The target is a putative divalent cation tolerance protein from Trypanosoma, or possibly one domain of it. The site spans helices, strands and loops, and mixes acidic side chains with aromatic ones.

Target sequence: MFSVCYVTTPTSEVAREISRILVSSNKAACVNIVPSVTSVYRWEGQLCEEQECLMMIKTRTELLQEVIDSVKKNHPYSTPEVVSVPISSGSEEYLKWVEENTMPTSSNNNSGCSCR

Starting antibody Fv: VH: EVQLVESGGGLVQPGGSLRLSCAASGFNLKWHAMNWVRQAPGKGLEWVGEISSVLDGSTTHYAESVKGRFTISRDDSKNSLYLQMNSLKTEDTAVYYCARFENLGHRQNQKAYSLDPWGQGTTVTVSS VL: DIVMTQTPLSLSVTPGQPASISCKSSQSLLYSDGKNGLNWVLQKPGQSPQRLIYEASKRVSGVPDRFSGSGSGTDFTLKISRVEAEDVGVYYCMQTLSPPTFGQGTKLEIK

Co-folded model of the target and the binder:
């Protein structure tokens, strides 16, 4: 099972650093950084608007907690926004590449190595 | 678990120098404003100085009582904060704490500031 | 400099009774968004400081609900509805609008 994890950051510098940490530690296969999104929200009765960066993190679903923990550790906000959606379908070669480029989560059981 | 651990305290003569260290774990120190706060024996808490986050330019500010004598720095590769103390006076005798200036909000515009965590403190004694 | 003044400086309370600590600032602690940059910090005997309340009235996670903060602008109050033995220590108010400054502290003891 595979997922996209979405994280907003205040700047591209933060997004790039978190991305390097996730990819170099094999917690994610790829991170796309959307350099400018407008965040609109209400905070304590006030309508707020600001520019942020959006990270799109592609990984195996079983690694999501590792991704969340790494984002929290390396994010400038104490409670960063981290949400994920499952990838319902994708090209088989790409999803196989995602599996091959992320941390193994199974023991030495041979059947645990299949990607679907 | 977020944690700060100070070290480097000790006994020093007036006019001497000492460097305090503050090692951070569980968070990336450079994204946060970091503070030194001290407490003289039997006295209350006194802010010493700060270094702002990398995002705010890593600028330093100091209490008037230490300005020109103390220097705050950060080493991102070691996730560590430092306080260089020069020209020490007996009045500088205190327990020194490092503390993170945390924003509890989810976003830049949410101003929910506090100091957390605090380290355990390291003792500096300035006497002849 | 924003001066923070606490009263009383010492408080002796029978277990189970309420306690109240006042903090006054020399300038308004309101941010431009209408929130107060006022914290309450507890230092238990032999320990480092720990936060209790932020934004004048919001308890940090894990702080018992017998602690409550109130006030706005320049006048703030910390209340403990029923004091327990574990509540002993020194309570400081602290402002966050400029480099942090602290009140003198209020020592809470059980009599």
């Amino acid at each position: 099972m595979f997922s996209v994890c979405y994280v907003t950051t205040p700047t591209s510098e933060v997004a790039r650093e978190i991305s390097r940490i996730l990819v170099s530690s094999n917690k994610a296969a790829c991170v796309n950084i959307v350099p400018s999104v407008t965040s609109v929200y209400r905070w304590e009765g006030q309508l707020c608007e600001e520019q942020e960066c959006l990270m799109m993190i592609k990984t195996r679903t079983e690694l999501l907690q590792e991704v969340i923990d790494s984002v929290k550790k390396n994010h400038p906000y104490s409670t960063p926004e981290v949400v994920s959606v499952p990838i319902s379908s994708g090209s088989e070669e790409y999803l196989k590449w995602v599996e091959e480029n992320t941390m193994p989560t199974s023991s030495n059981n041979n059947s645990g190595c299949s990607c679907r | 678990e977020v944690q700060l651990v100070e070290s480097g305290g000790g006994l020093v003569q007036p006019g001497g120098s000492l460097r305090l260290s503050c090692a951070a774990s569980g968070f990336n120190l450079k994204w946060h404003a970091m503070n030194w706060v001290r407490q003289a024996p039997g006295k209350g808490l006194e802010w010493v100085g700060e270094i702002s986050s990398v995002l705010d330019g890593s600028t330093t500010h100091y209490a008037e009582s230490v300005k020109g004598r103390f220097t705050i720095s950060r080493d991102d590769s070691k996730n560590s904060l430092y306080l260089q103390m020069n020209s020490l006076k007996t009045e500088d005798t205190a327990v020194y704490y490092c503390a993170r200036f945390e924003n509890l909000g989810h976003r830049q515009n949410q101003k929910a500031y506090s100091l957390d965590p605090w380290g355990q403190g390291t003792t500096v004694t300035v006497s002849s | 400099d924003i001066v923070m003044t606490q009263t009383p400086l010492s408080l002796s309370v029978t277990p189970g009774q309420p306690a109240s600590i006042s903090c006054k600032s020399s300038q308004s602690l309101l941010y431009s968004d209408g929130k107060n940059g006022l914290n309450w910090v507890l230092q238990k005997p032999g320990q480092s400081p720990q936060r209790l309340i932020y934004e004048a009235s919001k308890r940090v996670s894990g702080v018992p609900d017998r602690f409550s903060g109130s006030g706005s602008g320049t006048d703030f109050t910390l209340k403990i509805s029923r004091v327990e033995a574990e509540d002993v220590g020194v309570y400081y108010c602290m402002q966050t609008l400029s480099p942090p400054t602290f009140g003198q502290g209020t020592k809470l003891e059980i009599k």

Every structure and binding outcome here comes from computation, not experiment. The prefixes H: and L: mark the antibody's heavy and light chains, each numbered sequentially, and target residues carry no prefix. Each variant is built on and compared with the best design so far, called the reference.

Is binding gained or reduced with H:Phe27Pro, which replaces a CDR-H1 residue that only grazes Lys73?

Result: Predicted binding is greatly reduced. No reliable pose emerges. Proline restricts the backbone and may distort the loop that presents H:Asn28, H:Lys30 and H:Trp31 to the target.

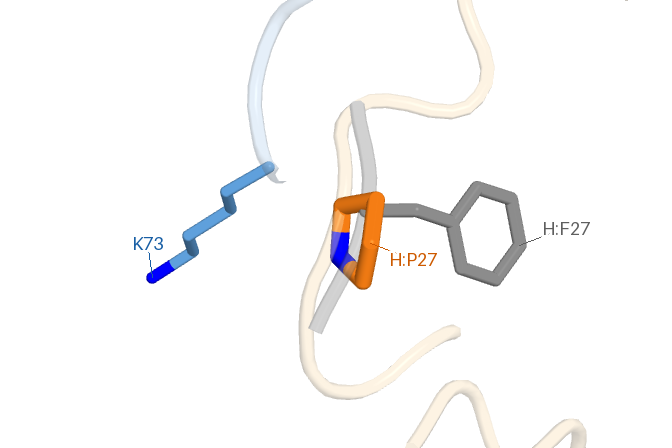
H:Phe27Pro beside Lys73, with the old side chain gray, the new one orange and target residues blue. These views use one predicted model apiece and draw its polar contacts as dashes; the text goes by what most predictions agree on, which may be fewer bonds.

How does binding shift, if at all, with H:Leu104Ile + H:Gln110Phe + L:Ser98Thr? In CDR-H3, H:Leu104 brushes Ser78 and Thr79 and H:Gln110 rests on Trp43, while L:Ser98 has no lasting contact.

Result: Predicted binding hardly shifts, so the reference stays. H:Ile104 makes a backbone hydrogen bond to Ser78, H:Phe110 lies against Tyr41 and Trp43, and L:Thr98 remains uninvolved. Added contacts need not bring a net gain.

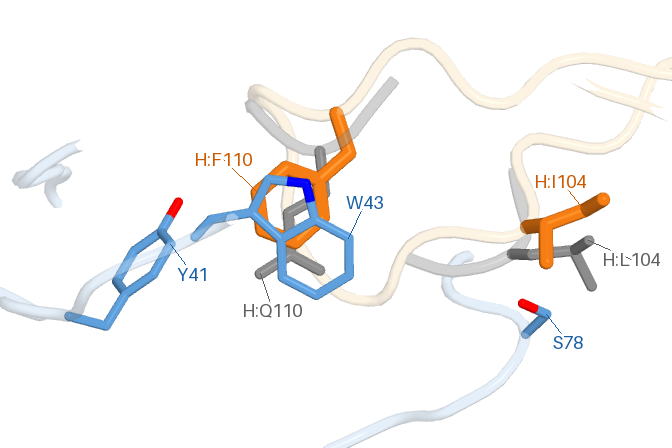
H:Gln110Phe + H:Leu104Ile with Tyr41, Trp43 and Ser78.

What is the likely effect of L:Glu55Leu, which removes a CDR-L2 negative charge close to the similarly charged Glu44?

Result: Likely no real change in modelled binding, and the substitution is not kept. The leucine finds no steady partner. Elsewhere, H:Asn103 gains contacts with Tyr77 and Ser78, L:Asp33 meets Trp43, and H:Gln108 loses its packing against Tyr77. The apparent charge repulsion may cost little.

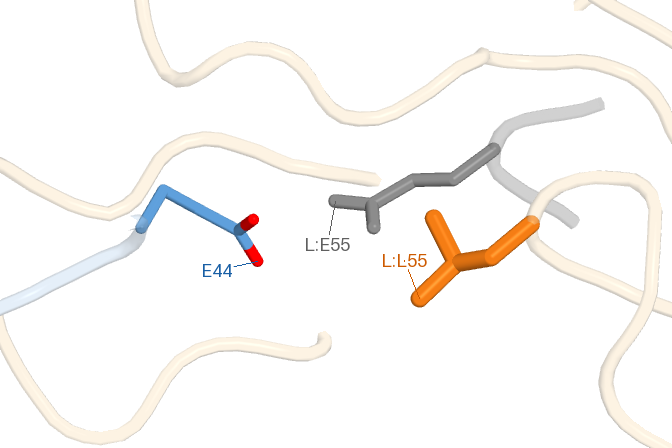
L:Glu55Leu with Glu44.

Better, worse or tie: which describes H:Asn28His + H:Asn109Ser? H:Asn28 hydrogen-bonds to Glu17 and, backbone to backbone, to Lys73. H:Asn109 hydrogen-bonds to Glu50.

Result: Far worse, by prediction. The antibody cannot be placed with confidence. Both asparagines may have the reach and shape to donate hydrogen bonds to their glutamates, but we cannot tell which substitution does the harm.

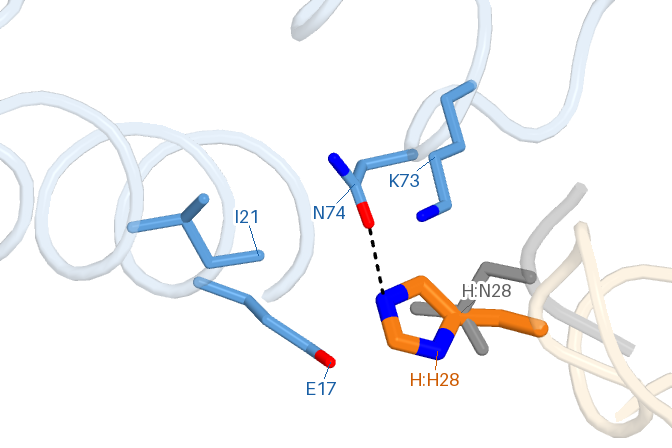
H:Asn28His with Glu17, Ile21, Lys73 and Asn74.

Suppose we introduce H:Glu102Asp + H:Gln108Trp + H:Gln110Val: what happens to binding? H:Glu102 hydrogen-bonds to Ser78, H:Gln108 meets Tyr77 through packing and a backbone hydrogen bond, and H:Gln110 rests on Trp43.

Result: Predicted binding decreases. There is no dependable pose to explain why. A shorter acid, a bulky indole and a branched valine could each unsettle CDR-H3.

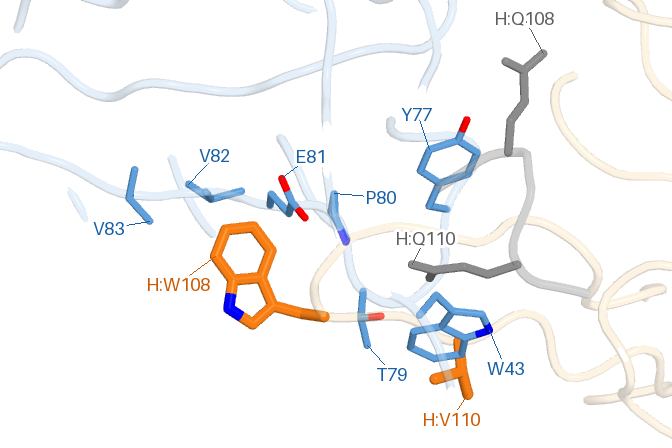
H:Gln108Trp + H:Gln110Val laid onto the reference pose, with Trp43, Tyr77 and Thr79 through Val83.

Is H:His106Leu predicted to improve on the reference? This CDR-H3 histidine lies against Thr79 and hydrogen-bonds to its backbone.

Result: Yes, a predicted improvement, and this becomes the reference. The leucine settles against Tyr41 and Trp43, and H:Gln110 gains a hydrogen bond to Tyr41. Covering these aromatic rings with a nonpolar side chain plausibly outweighs the lost bond to Thr79.

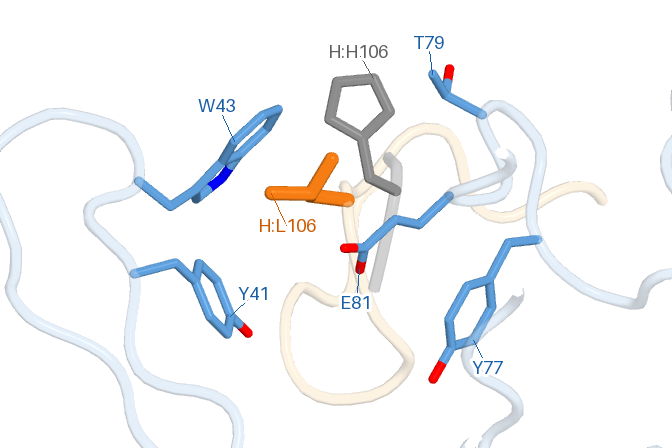
H:His106Leu with Tyr41, Trp43, Tyr77, Thr79 and Glu81.

Is binding gained or reduced with H:Lys30Ile + H:Trp31Tyr + H:Leu104Lys? H:Lys30 forms a salt bridge with Glu17. H:Trp31 covers Glu13, Val14, Glu17 and Pro76 and hydrogen-bonds to the Asn74 backbone, while H:Leu104 skims Trp43 and Ser78.

Result: Sharply reduced, in the prediction. No convincing pose is found. Isoleucine cannot keep the salt bridge, and tyrosine is unlikely to reproduce the indole's breadth and bonding geometry, although the new lysine may also contribute.

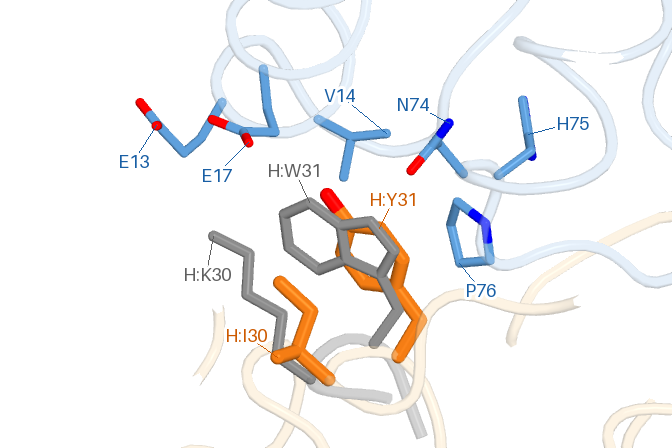
H:Trp31Tyr + H:Lys30Ile with Glu13, Val14, Glu17, Asn74, His75 and Pro76.

Does binding shift with H:Gly105Ala + H:Leu106Ile + L:Lys35Thr, and if so, which way? H:Gly105 just reaches Trp43, H:Leu106 sits against Tyr41 and Trp43, and L:Lys35 in CDR-L1 forms a salt bridge with Glu44.

Result: Predicted binding shifts far downward. H:Ile106 meets Tyr77 instead, and neither H:Ala105 nor L:Thr35 holds a steady contact. H:Asn103 loses its backbone bond to Ser78, and H:Gln110 lets go of Tyr41. Replacing a flexible glycine beside a newly beta-branched residue may reshape the loop, compounding the lost salt bridge.

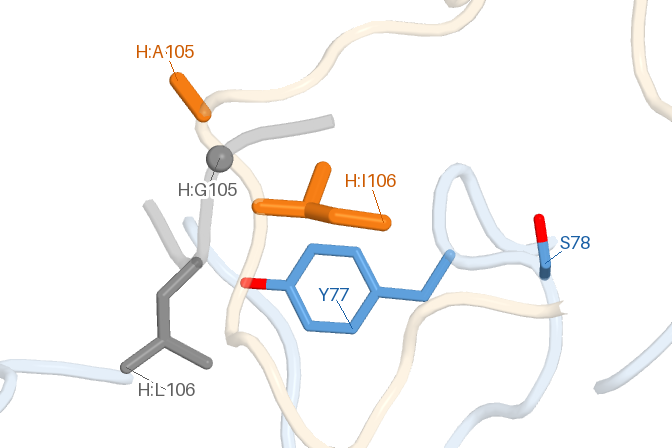
H:Leu106Ile + H:Gly105Ala with Tyr77 and Ser78, the reference laid onto the variant's pose.

What is the likely effect of H:Asn103Ser, at a residue whose backbone hydrogen-bonds to Ser78?

Result: Likely a loss in computed binding. The serine scarcely reaches Ser78. Glu50 loses its salt bridge with H:Arg107 and its hydrogen bond with H:Asn109, and H:Gln110 no longer packs against Tyr41. Although the asparagine binds through its backbone, its side chain may help organize the loop.

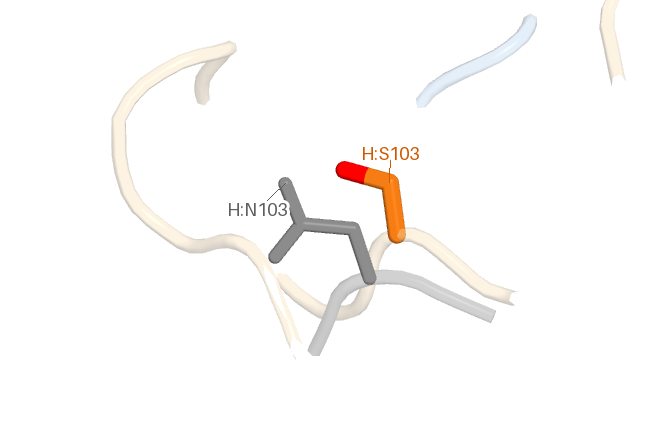
H:Asn103Ser, with no target residue near enough to draw.

Would you tag H:Asn103His + H:Gln108Val + H:Gln110Leu as better, worse or a tie? In this reference, H:Asn103 has its backbone bond to Ser78, H:Gln108 touches Pro10, and H:Gln110 hydrogen-bonds to Tyr41 while resting on it and Trp43.

Result: Worse, as modelled. H:His103 keeps the backbone bond, and H:Val108 meets Tyr77 with packing and a backbone bond of its own. However, H:Leu110 retains only Trp43, H:Leu106 leaves Tyr41, H:Arg107 leaves Tyr77, and H:Asn28 loses its bond to Glu17. The lost hold on Tyr41 may matter, but no substitution is isolated.

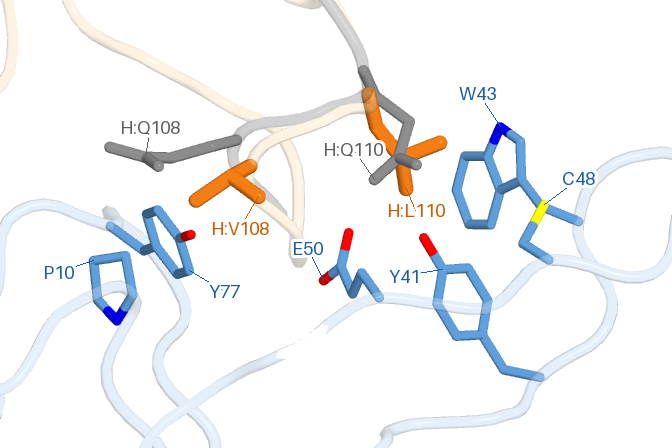
H:Gln108Val + H:Gln110Leu with Pro10, Tyr41, Trp43, Cys48, Glu50 and Tyr77.

What happens to binding if we introduce H:Leu106Ile alone, where leucine contacts Tyr41 and Trp43?

Result: Binding is predicted to decrease. Isoleucine keeps Trp43 but misses Tyr41. The side chains are isomers and both nonpolar, so shape probably decides: branching next to the backbone seems to fit less well here.

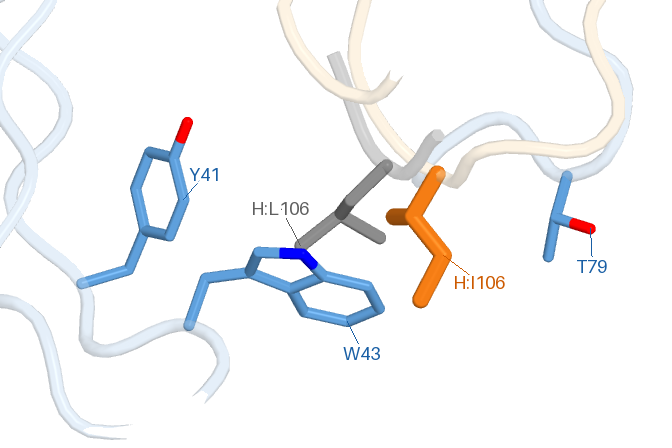
H:Leu106Ile with Tyr41, Trp43 and Thr79.

Should we expect H:Glu102Arg + H:Gln110Asn to improve on the reference? H:Glu102 hydrogen-bonds to Ser78, and H:Gln110 bonds to Tyr41 while lying against it and Trp43.

Result: Yes, the prediction improves, and both substitutions join the reference. H:Arg102 and H:Asn110 preserve those same contacts. H:Arg107 gains packing against Ser39 but loses its salt bridge with Glu50, and H:Asn109 trades its Glu50 hydrogen bond for packing. These contacts do not clearly explain the gain. A more positive loop may suit the acidic site, or the shorter amide may fit more neatly.

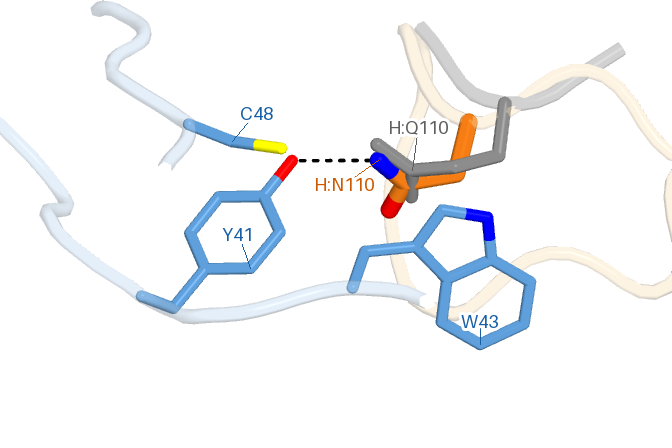
H:Gln110Asn with Tyr41, Trp43 and Cys48.

Is binding gained or reduced with H:Gln108Phe + H:Asn110Phe? H:Gln108 touches Pro10, while H:Asn110 contacts Trp43 and hydrogen-bonds to Tyr41.

Result: Predicted binding is greatly reduced. No trustworthy pose remains. Phenylalanine at H:110 is tolerated in an earlier combination, so suspicion falls on crowding at H:108, though the surrounding sequence now differs.

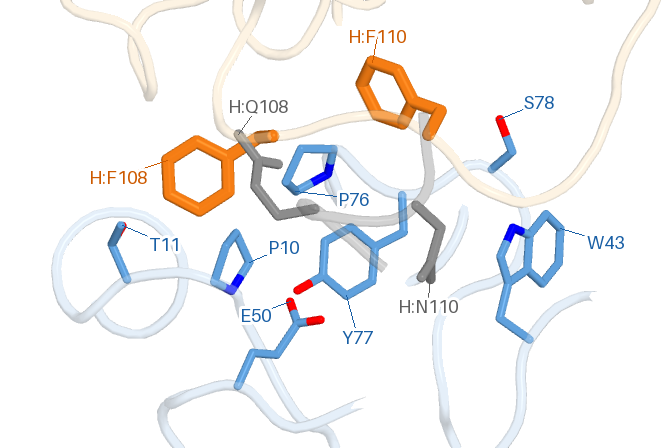
H:Asn110Phe + H:Gln108Phe laid onto the reference pose, with target residues including Pro10, Trp43, Glu50 and Tyr77.

How does binding shift, if at all, with H:Gln108Leu + H:Ala112Ser + L:Lys35Leu? H:Gln108 touches Pro10, H:Ala112 has no steady partner, and L:Lys35 lies against Glu44 in a salt bridge.

Result: Predicted binding shifts upward, and all three substitutions are kept. H:Leu108 spans Pro10 and Tyr77, H:Ser112 grazes Trp43, and L:Leu35 still touches Glu44 without the charge pairing. H:Asn109 swaps its Glu50 packing back for a hydrogen bond, while H:Leu106 leaves Tyr41 and H:Arg107 leaves Ser39. Nonpolar packing at H:108 is a plausible cause, but the credit cannot be divided.

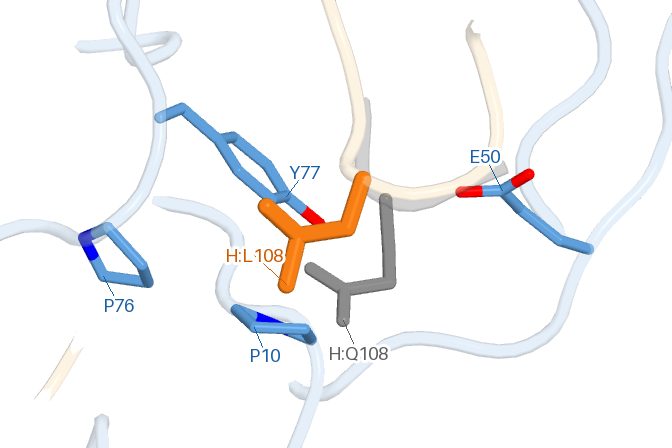
H:Gln108Leu with Pro10, Glu50, Pro76 and Tyr77.

The best design overall carries H:Glu102Arg + H:His106Leu + H:Gln108Leu + H:Gln110Asn + H:Ala112Ser + L:Lys35Leu. It is predicted to bind far better than the start, with a confidently modelled interface.

Final sequence: VH: EVQLVESGGGLVQPGGSLRLSCAASGFNLKWHAMNWVRQAPGKGLEWVGEISSVLDGSTTHYAESVKGRFTISRDDSKNSLYLQMNSLKTEDTAVYYCARFRNLGLRLNNKSYSLDPWGQGTTVTVSS VL: DIVMTQTPLSLSVTPGQPASISCKSSQSLLYSDGLNGLNWVLQKPGQSPQRLIYEASKRVSGVPDRFSGSGSGTDFTLKISRVEAEDVGVYYCMQTLSPPTFGQGTKLEIK

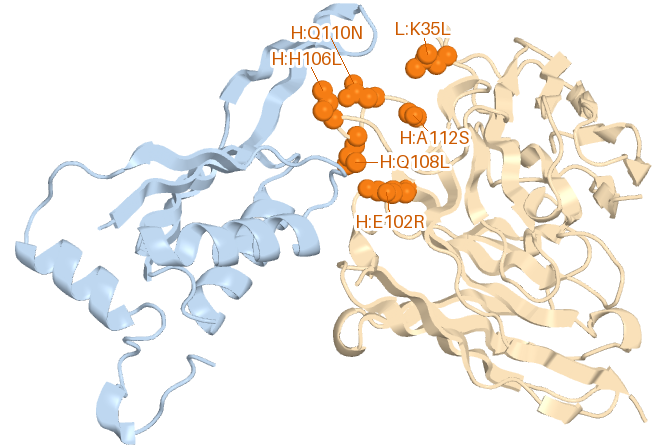
The whole final complex, with the target pale blue, the antibody pale orange and side chains that differ from the start as orange spheres.

What, then, does this target want from a binder? The predictions favor an intact CDR-H1, with H:Asn28 and H:Lys30 as polar partners for Glu17 and the broad ring of H:Trp31 over Val14 and Pro76, supported by H:His32 and H:Leu55.

In CDR-H3, they favor leucine at H:106, the only gain traced to a single substitution, which ends up against Trp43 and Thr79. In combination, they also favor leucine at H:108 against Pro10 and Tyr77, a small amide at H:110 bonding to Tyr41, and arginine at H:102 beside Ser78. H:Asn103 and H:Asn109 keep their bonds to Ser78 and Glu50, and H:Arg107, never varied, pairs with Glu52 and Glu81. On the light chain, L:Lys58 pairs with Glu44, while the charge at L:35 appears dispensable.

The predictions argue against proline at H:27, serine at H:103 and isoleucine at H:106. Less certainly, because the evidence comes from combined substitutions, they also discourage large aromatics at H:108 and replacing H:Gly105.